# Mutating an antibody Fv against a DNA-binding protein

The target was a DNA-binding protein, possibly a single domain of it: MTIEERLSLLERRLEDEDTEELTIDQALKLVSVGRSTLIKILAQNRREIEVVRNPATGWCIYPTSQGGRYRIFKRRFRDWWANNPAKTLVQI

Starting Fv (chains numbered sequentially; H: marks heavy, L: light, and target residues have no prefix): VH: EVQLQQSGAELVKPGASVKISCKASGYTSTRDVMNWVKQSRGKSLEWIGYIVAYYNVINYNQRFKGKATLTVDKSSSTAYIQLNSLTSEDSAVYYCARVTTTYNPGMEYWGQGTSVTVSS VL: DIVMTQTTSSLSASLGDRVTISCRASQDIYDDLNWYQQKPDGTVKLLLYYADELESGVPSRFSGSGSGTDYSLTISNLEPEDIATYYCQQYLGYKGTFGGGTKLEIK

Every structure and every effect on binding described here was predicted by computation, not measured.

## 1. H:R31D

H:R31, in CDR-H1, formed a salt bridge with D18 on a target helix while lying close to the like-charged R76. With aspartate in its place, the design was predicted to bind far more weakly than the starting Fv.

The variant could not be placed reliably on the target. Reversing the charge probably turned attraction to D18 into repulsion, outweighing any relief near R76. The starting Fv remained the template, the best design so far and the basis for the next mutation.

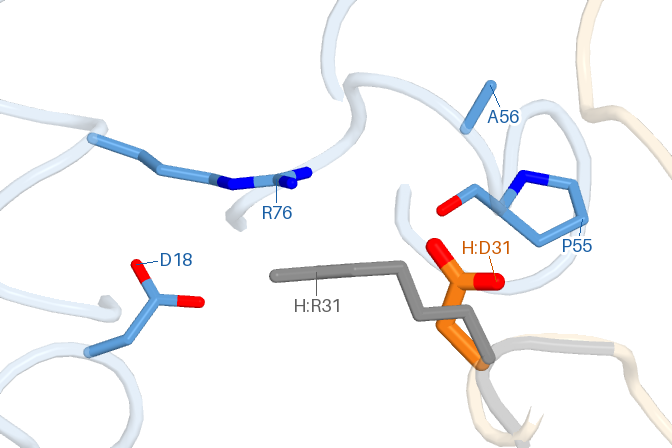
H:R31D laid onto the template's pose, with the old side chain in gray, the new one in orange, and target residues D18, P55, A56 and R76 in blue. The close-ups each come from a single predicted structure, whose polar contacts are dashed; the discussion ignores those that don't recur across predictions.

## 2. H:T101I

H:T101, in CDR-H3, rested against P55 and A56 in a target loop. The predicted effect of isoleucine here was strongly negative, and threonine was kept.

No dependable binding mode emerged, so contacts could not explain the loss. Isoleucine keeps threonine's branching but is larger and lacks the hydroxyl; either difference may have mattered.

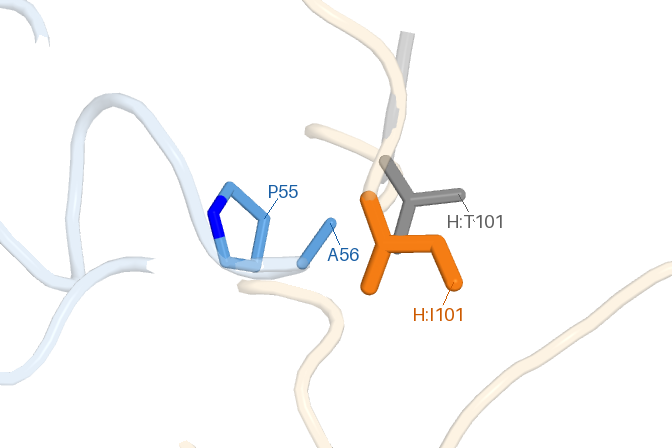
H:T101I laid onto the template's pose, beside target residues P55 and A56.

## 3. H:R31Y

Tyrosine replaced H:R31, the salt-bridge partner of D18, exchanging a flexible cation for a neutral aromatic ring. This design was a far poorer predicted binder, and the template stood.

Its position on the target was uncertain. Since tyrosine adds no negative charge, losing the salt bridge may have been costly in itself, perhaps compounded by a ring that fitted badly.

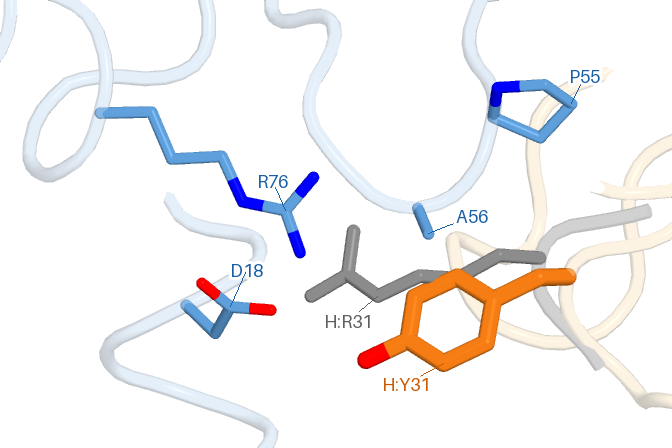
H:R31Y with target residues D18, P55, A56 and R76.

## 4. H:R31S

The same arginine, near D18 and R76, was shortened to serine. The mutation was expected to reduce affinity and was not kept.

H:S31 hydrogen-bonded to the backbone of P55, but the salt bridge was gone. H:Y54 also lost contact with E15, H:N59 with T64, and H:Y103 with N54. A small polar residue seemed less disruptive than aspartate or tyrosine, yet all three results suggested that arginine's charge and reach toward D18 were valuable.

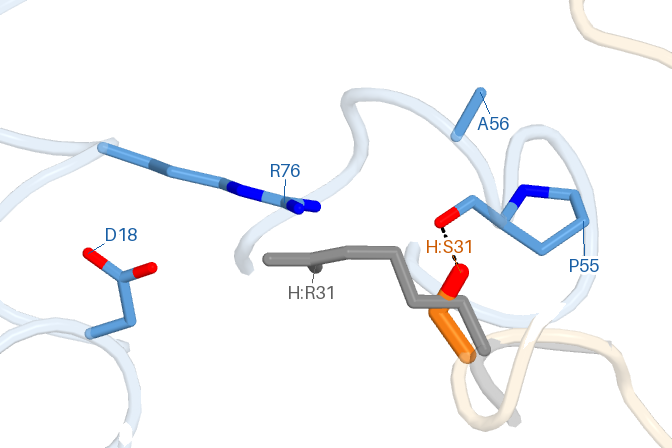
H:R31S with target residues D18, P55, A56 and R76.

## 5. H:V99M

H:V99, in CDR-H3, lay against the ring of P55. Changing it to methionine was expected to hurt badly, so valine stayed.

The modelled complex was too uncertain to read new contacts from. Both residues are hydrophobic, which pointed to shape as the problem: the longer methionine may not have fitted where compact valine met the proline.

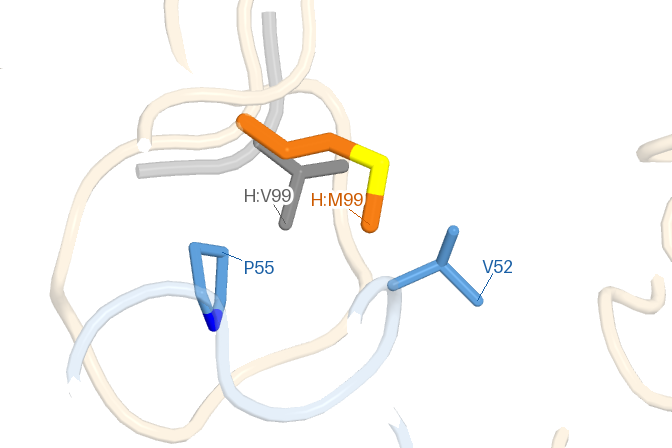
H:V99M with target residues V52 and P55.

## 6. H:T102N

H:T102, in CDR-H3, had no persistent contact with the target. With asparagine there, the design was predicted to bind more tightly, and it became the template.

H:N102 nestled against N54, A56 and T57, hydrogen-bonding to T57 and to the backbone of A56. Its neighbour H:Y103 gained contact with E48 and a backbone-to-backbone hydrogen bond with R53, and traded its packing against N54 for a hydrogen bond from its own backbone. The contact of H:T101 with A56 and the backbone hydrogen bond from L:Y91 to R53 were lost. The amide, which reaches farther than threonine's hydroxyl, probably satisfied polar groups along the target loop well enough to outweigh those losses.

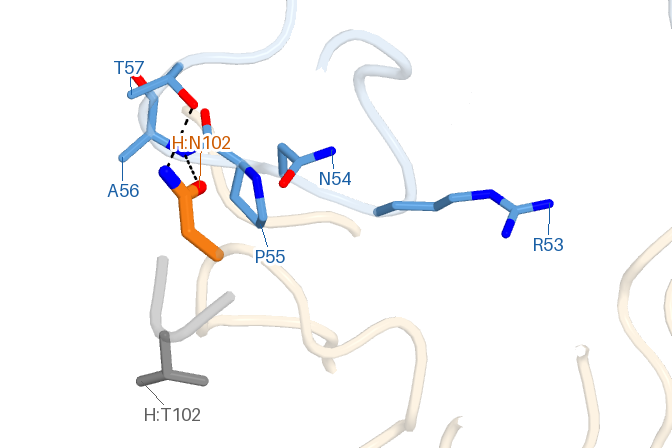
H:T102N beside the target loop residues N54 to T57 and the adjacent R53.

## 7. H:P105T

On the template now carrying H:T102N, threonine replaced H:P105, a CDR-H3 residue that leaned against R53. The result was a much poorer predicted binder and was set aside.

No trustworthy arrangement of the complex was found. Proline restricts the backbone, so its removal may have loosened CDR-H3 as well as altering the surface offered to R53.

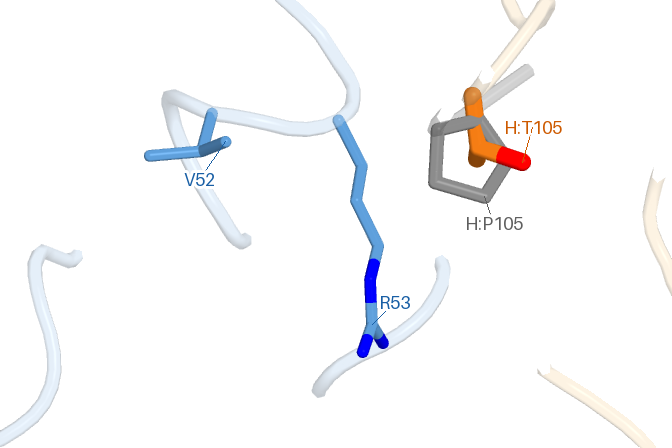
H:P105T with target residues V52 and R53.

## 8. L:D32Y

L:D32, in CDR-L1, formed salt bridges with the helical residues R47 and R53. Tyrosine at this position was expected to reduce affinity sharply, and the template was unchanged.

The variant had no well-defined placement. A bulky neutral ring could not balance the charge of those arginines and may also have crowded them.

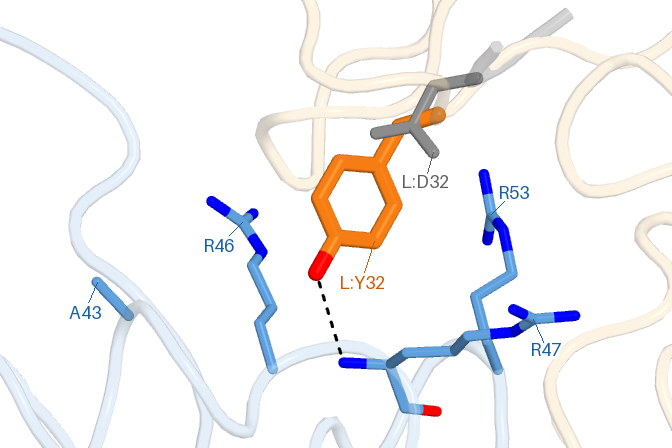
L:D32Y with target residues A43, R46, R47 and R53.

## 9. H:Y55L

H:Y55, in CDR-H2, covered a patch made of T19, V51 and F73. Leucine had a large negative predicted effect and was not carried forward.

H:L55 still met V51 and F73 and reached R76, but no longer touched T19. H:Y54 lost its contacts with E15 and T19, and H:R31 its salt bridge with D18. Gains elsewhere, including H:V33 against P55 and H:V57 against F73, did not compensate. The tyrosine's broad ring probably helped seat the neighbouring residues against the target helix bearing E15, D18 and T19.

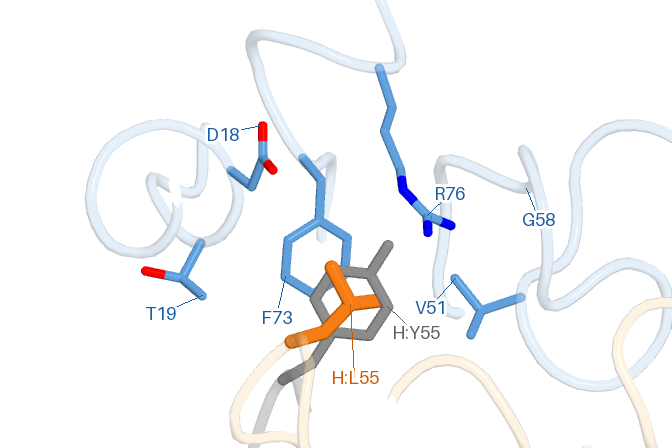
H:Y55L with target residues D18, T19, V51, G58, F73 and R76.

## 10. L:Y94A

L:Y94, in CDR-L3, rested against T64 in a target loop. Trimming it to alanine left predicted binding about the same, and the template kept tyrosine.

L:A94 only grazed R46, E50 and V52. That a whole aromatic ring could go with so little effect suggested that its contact with T64 contributed little.

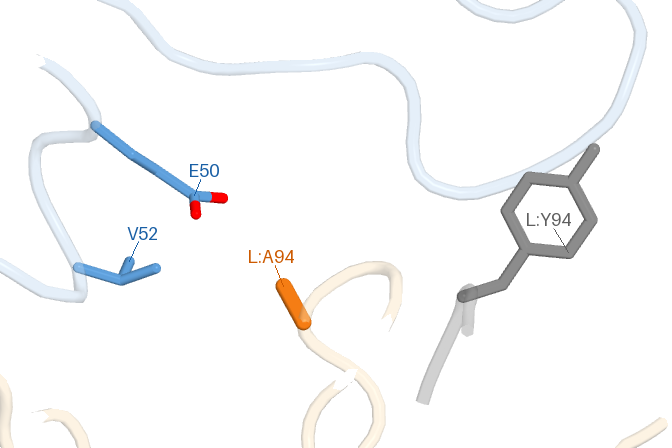
L:Y94A, with the template laid onto the variant's pose, near target residues E50 and V52.

## 11. H:N59V

H:N59, in CDR-H2, made only glancing contact with I61 and T64 in the template. Valine was expected neither to help nor to hurt appreciably, so asparagine remained.

H:V59 sat more closely against T64. Hydrogen bonds appeared from H:Y55 to the backbone of G58, and from the backbones of L:Y91 and L:L92 to R53 and R46 respectively, while H:Y55 lost contact with V51. These changes may have cancelled out, or each may have been minor.

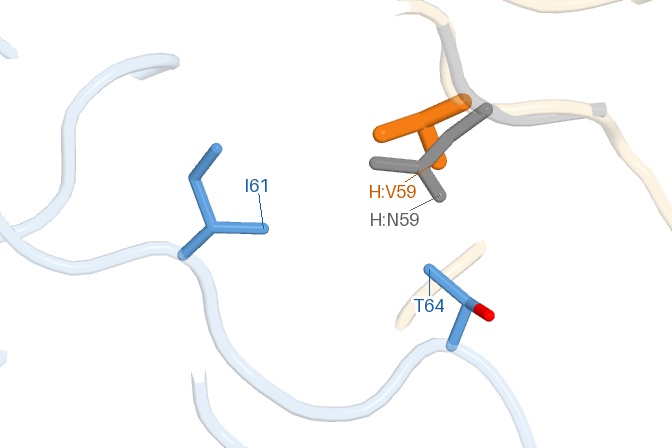
H:N59V with target residues I61 and T64.

## 12. L:Y50I

In the template, L:Y50 of CDR-L2 lay against R47 and hydrogen-bonded to R53. The isoleucine design was predicted to bind much more weakly and was dropped.

L:I50 merely brushed R47, and the hydrogen bond was gone. H:N102 lost its packing against A56 and H:P105 against R53, although H:Y55 gained a hydrogen bond to the backbone of G58. A shorter aliphatic side chain apparently could not support the arginines as tyrosine's flat ring and hydroxyl had.

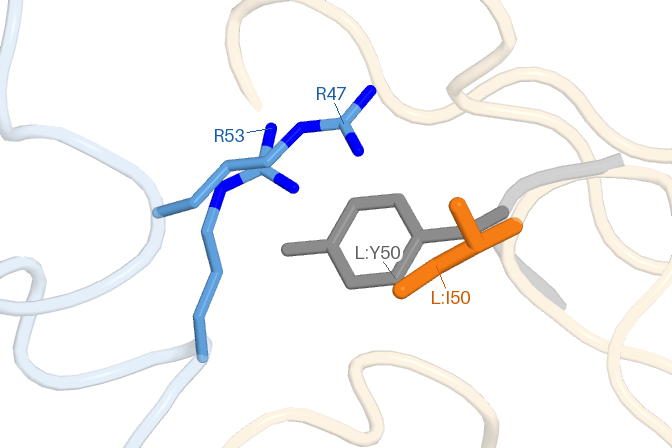
L:Y50I with target residues R47 and R53.

## 13. L:Y50W

The same tyrosine, in contact with R47 and R53, was enlarged to tryptophan. The predicted effect was strongly negative, leaving the template as it was.

L:W50 scarcely reached R47 and made no hydrogen bond to R53. H:N102 lost its packing against N54 and A56 and its hydrogen bond to the A56 backbone, while H:V33 gained contact with P55, and H:T101 with P55 and A56. Aromatic character alone thus seemed insufficient. Both replacements suggested a need for tyrosine's particular size and hydroxyl.

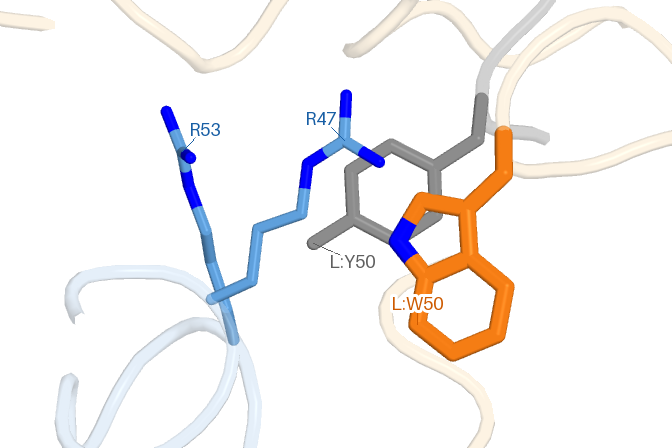
L:Y50W with target residues R47 and R53.

## 14. L:D32E

Glutamate replaced L:D32, keeping the charge that paired with R47 and R53 while adding a methylene group. This design was a poorer predicted binder, and aspartate was retained.

L:E32 still formed salt bridges with both arginines, but H:P105 lost contact with R53; H:Y55 gained a hydrogen bond to the backbone of G58. The longer acid may have nudged R53 away from CDR-H3. The loss was milder than with tyrosine, suggesting that both charge and length mattered.

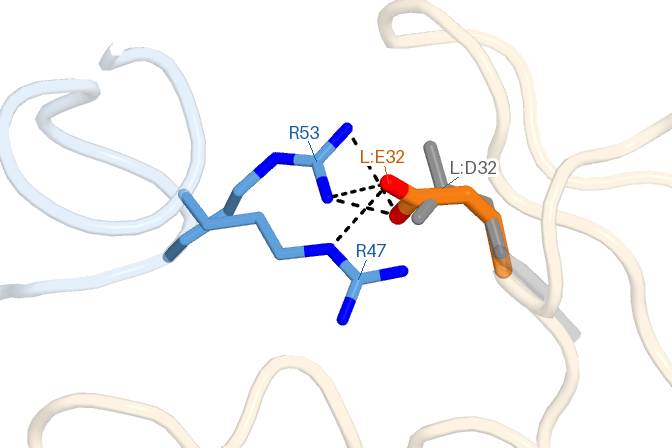
L:D32E with target residues R47 and R53.

## 15. L:G96W

L:G96, in CDR-L3, had no side chain and no lasting contact with the target. Introducing tryptophan was expected to enhance affinity, and the mutation joined the template.

L:W96 pressed against V52, which H:V33 and H:Y50 also contacted. L:Y91 recovered its backbone hydrogen bond to R53, and L:Y94 gained contact with P63. The indole probably filled spare room beside V52, burying that hydrophobic side chain more fully between the two chains.

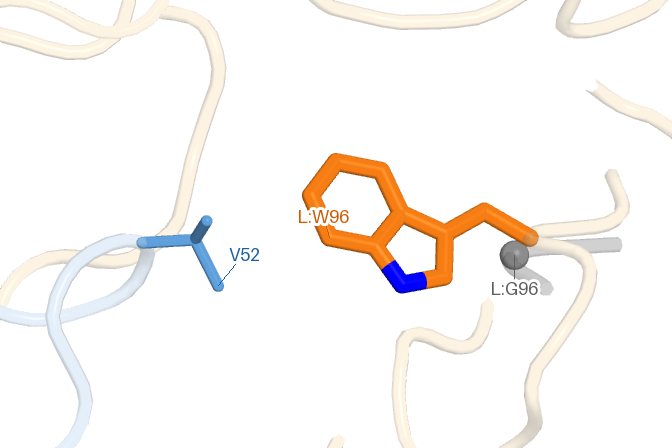
L:G96W with target residue V52.

## The final design

The best design carried H:T102N and L:G96W. It was predicted to bind far more tightly than the starting Fv, and its interface was modelled with confidence.

Final Fv: VH: EVQLQQSGAELVKPGASVKISCKASGYTSTRDVMNWVKQSRGKSLEWIGYIVAYYNVINYNQRFKGKATLTVDKSSSTAYIQLNSLTSEDSAVYYCARVTTNYNPGMEYWGQGTSVTVSS VL: DIVMTQTTSSLSASLGDRVTISCRASQDIYDDLNWYQQKPDGTVKLLLYYADELESGVPSRFSGSGSGTDYSLTISNLEPEDIATYYCQQYLGYKWTFGGGTKLEIK

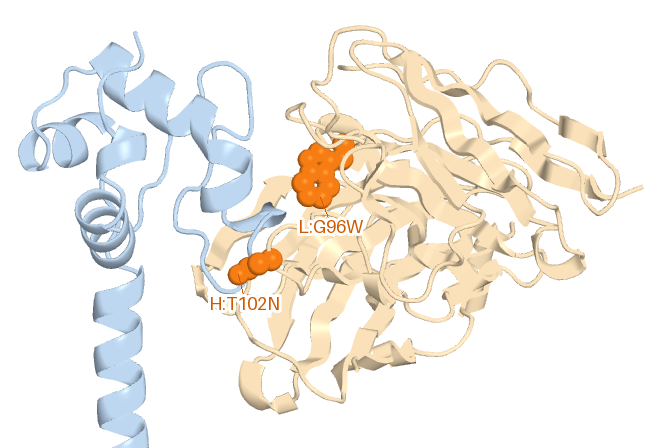
The whole final complex, with the target in pale blue, the binder in pale orange, and the side chains from H:T102N and L:G96W as orange spheres.

## What this target wants from a binder

The predictions favored a binder that surrounded the target's V52 to T57 stretch with matching chemistry. That meant a large hydrophobic side chain, L:W96, beside V52, and a hydrogen-bonding amide, H:N102, along N54, A56 and T57. Both gains came from positions that had lacked a stable contact. Nearby, the compact H:V99, H:T101 and H:P105 were each preferred to the one replacement tried.

Around R47 and R53, the predictions favored a short acid, L:D32, together with a tyrosine, L:Y50. On the heavy-chain side, they favored the long cation H:R31 facing D18, despite nearby R76, and the aromatic H:Y55 across T19, V51 and F73. H:Y54 and the framework residue H:K74 also engaged the helix bearing E15 and D18, but were never varied.

L:Y94 and H:N59, near T64, each tolerated a substitution without a predicted gain. The changes to avoid, by these predictions, were removing the salt bridges at H:R31 or L:D32, enlarging the CDR-H3 residues against P55, giving up H:P105, and replacing H:Y55 or L:Y50. Even swaps that preserved charge or aromaticity were disfavored beside R47 and R53.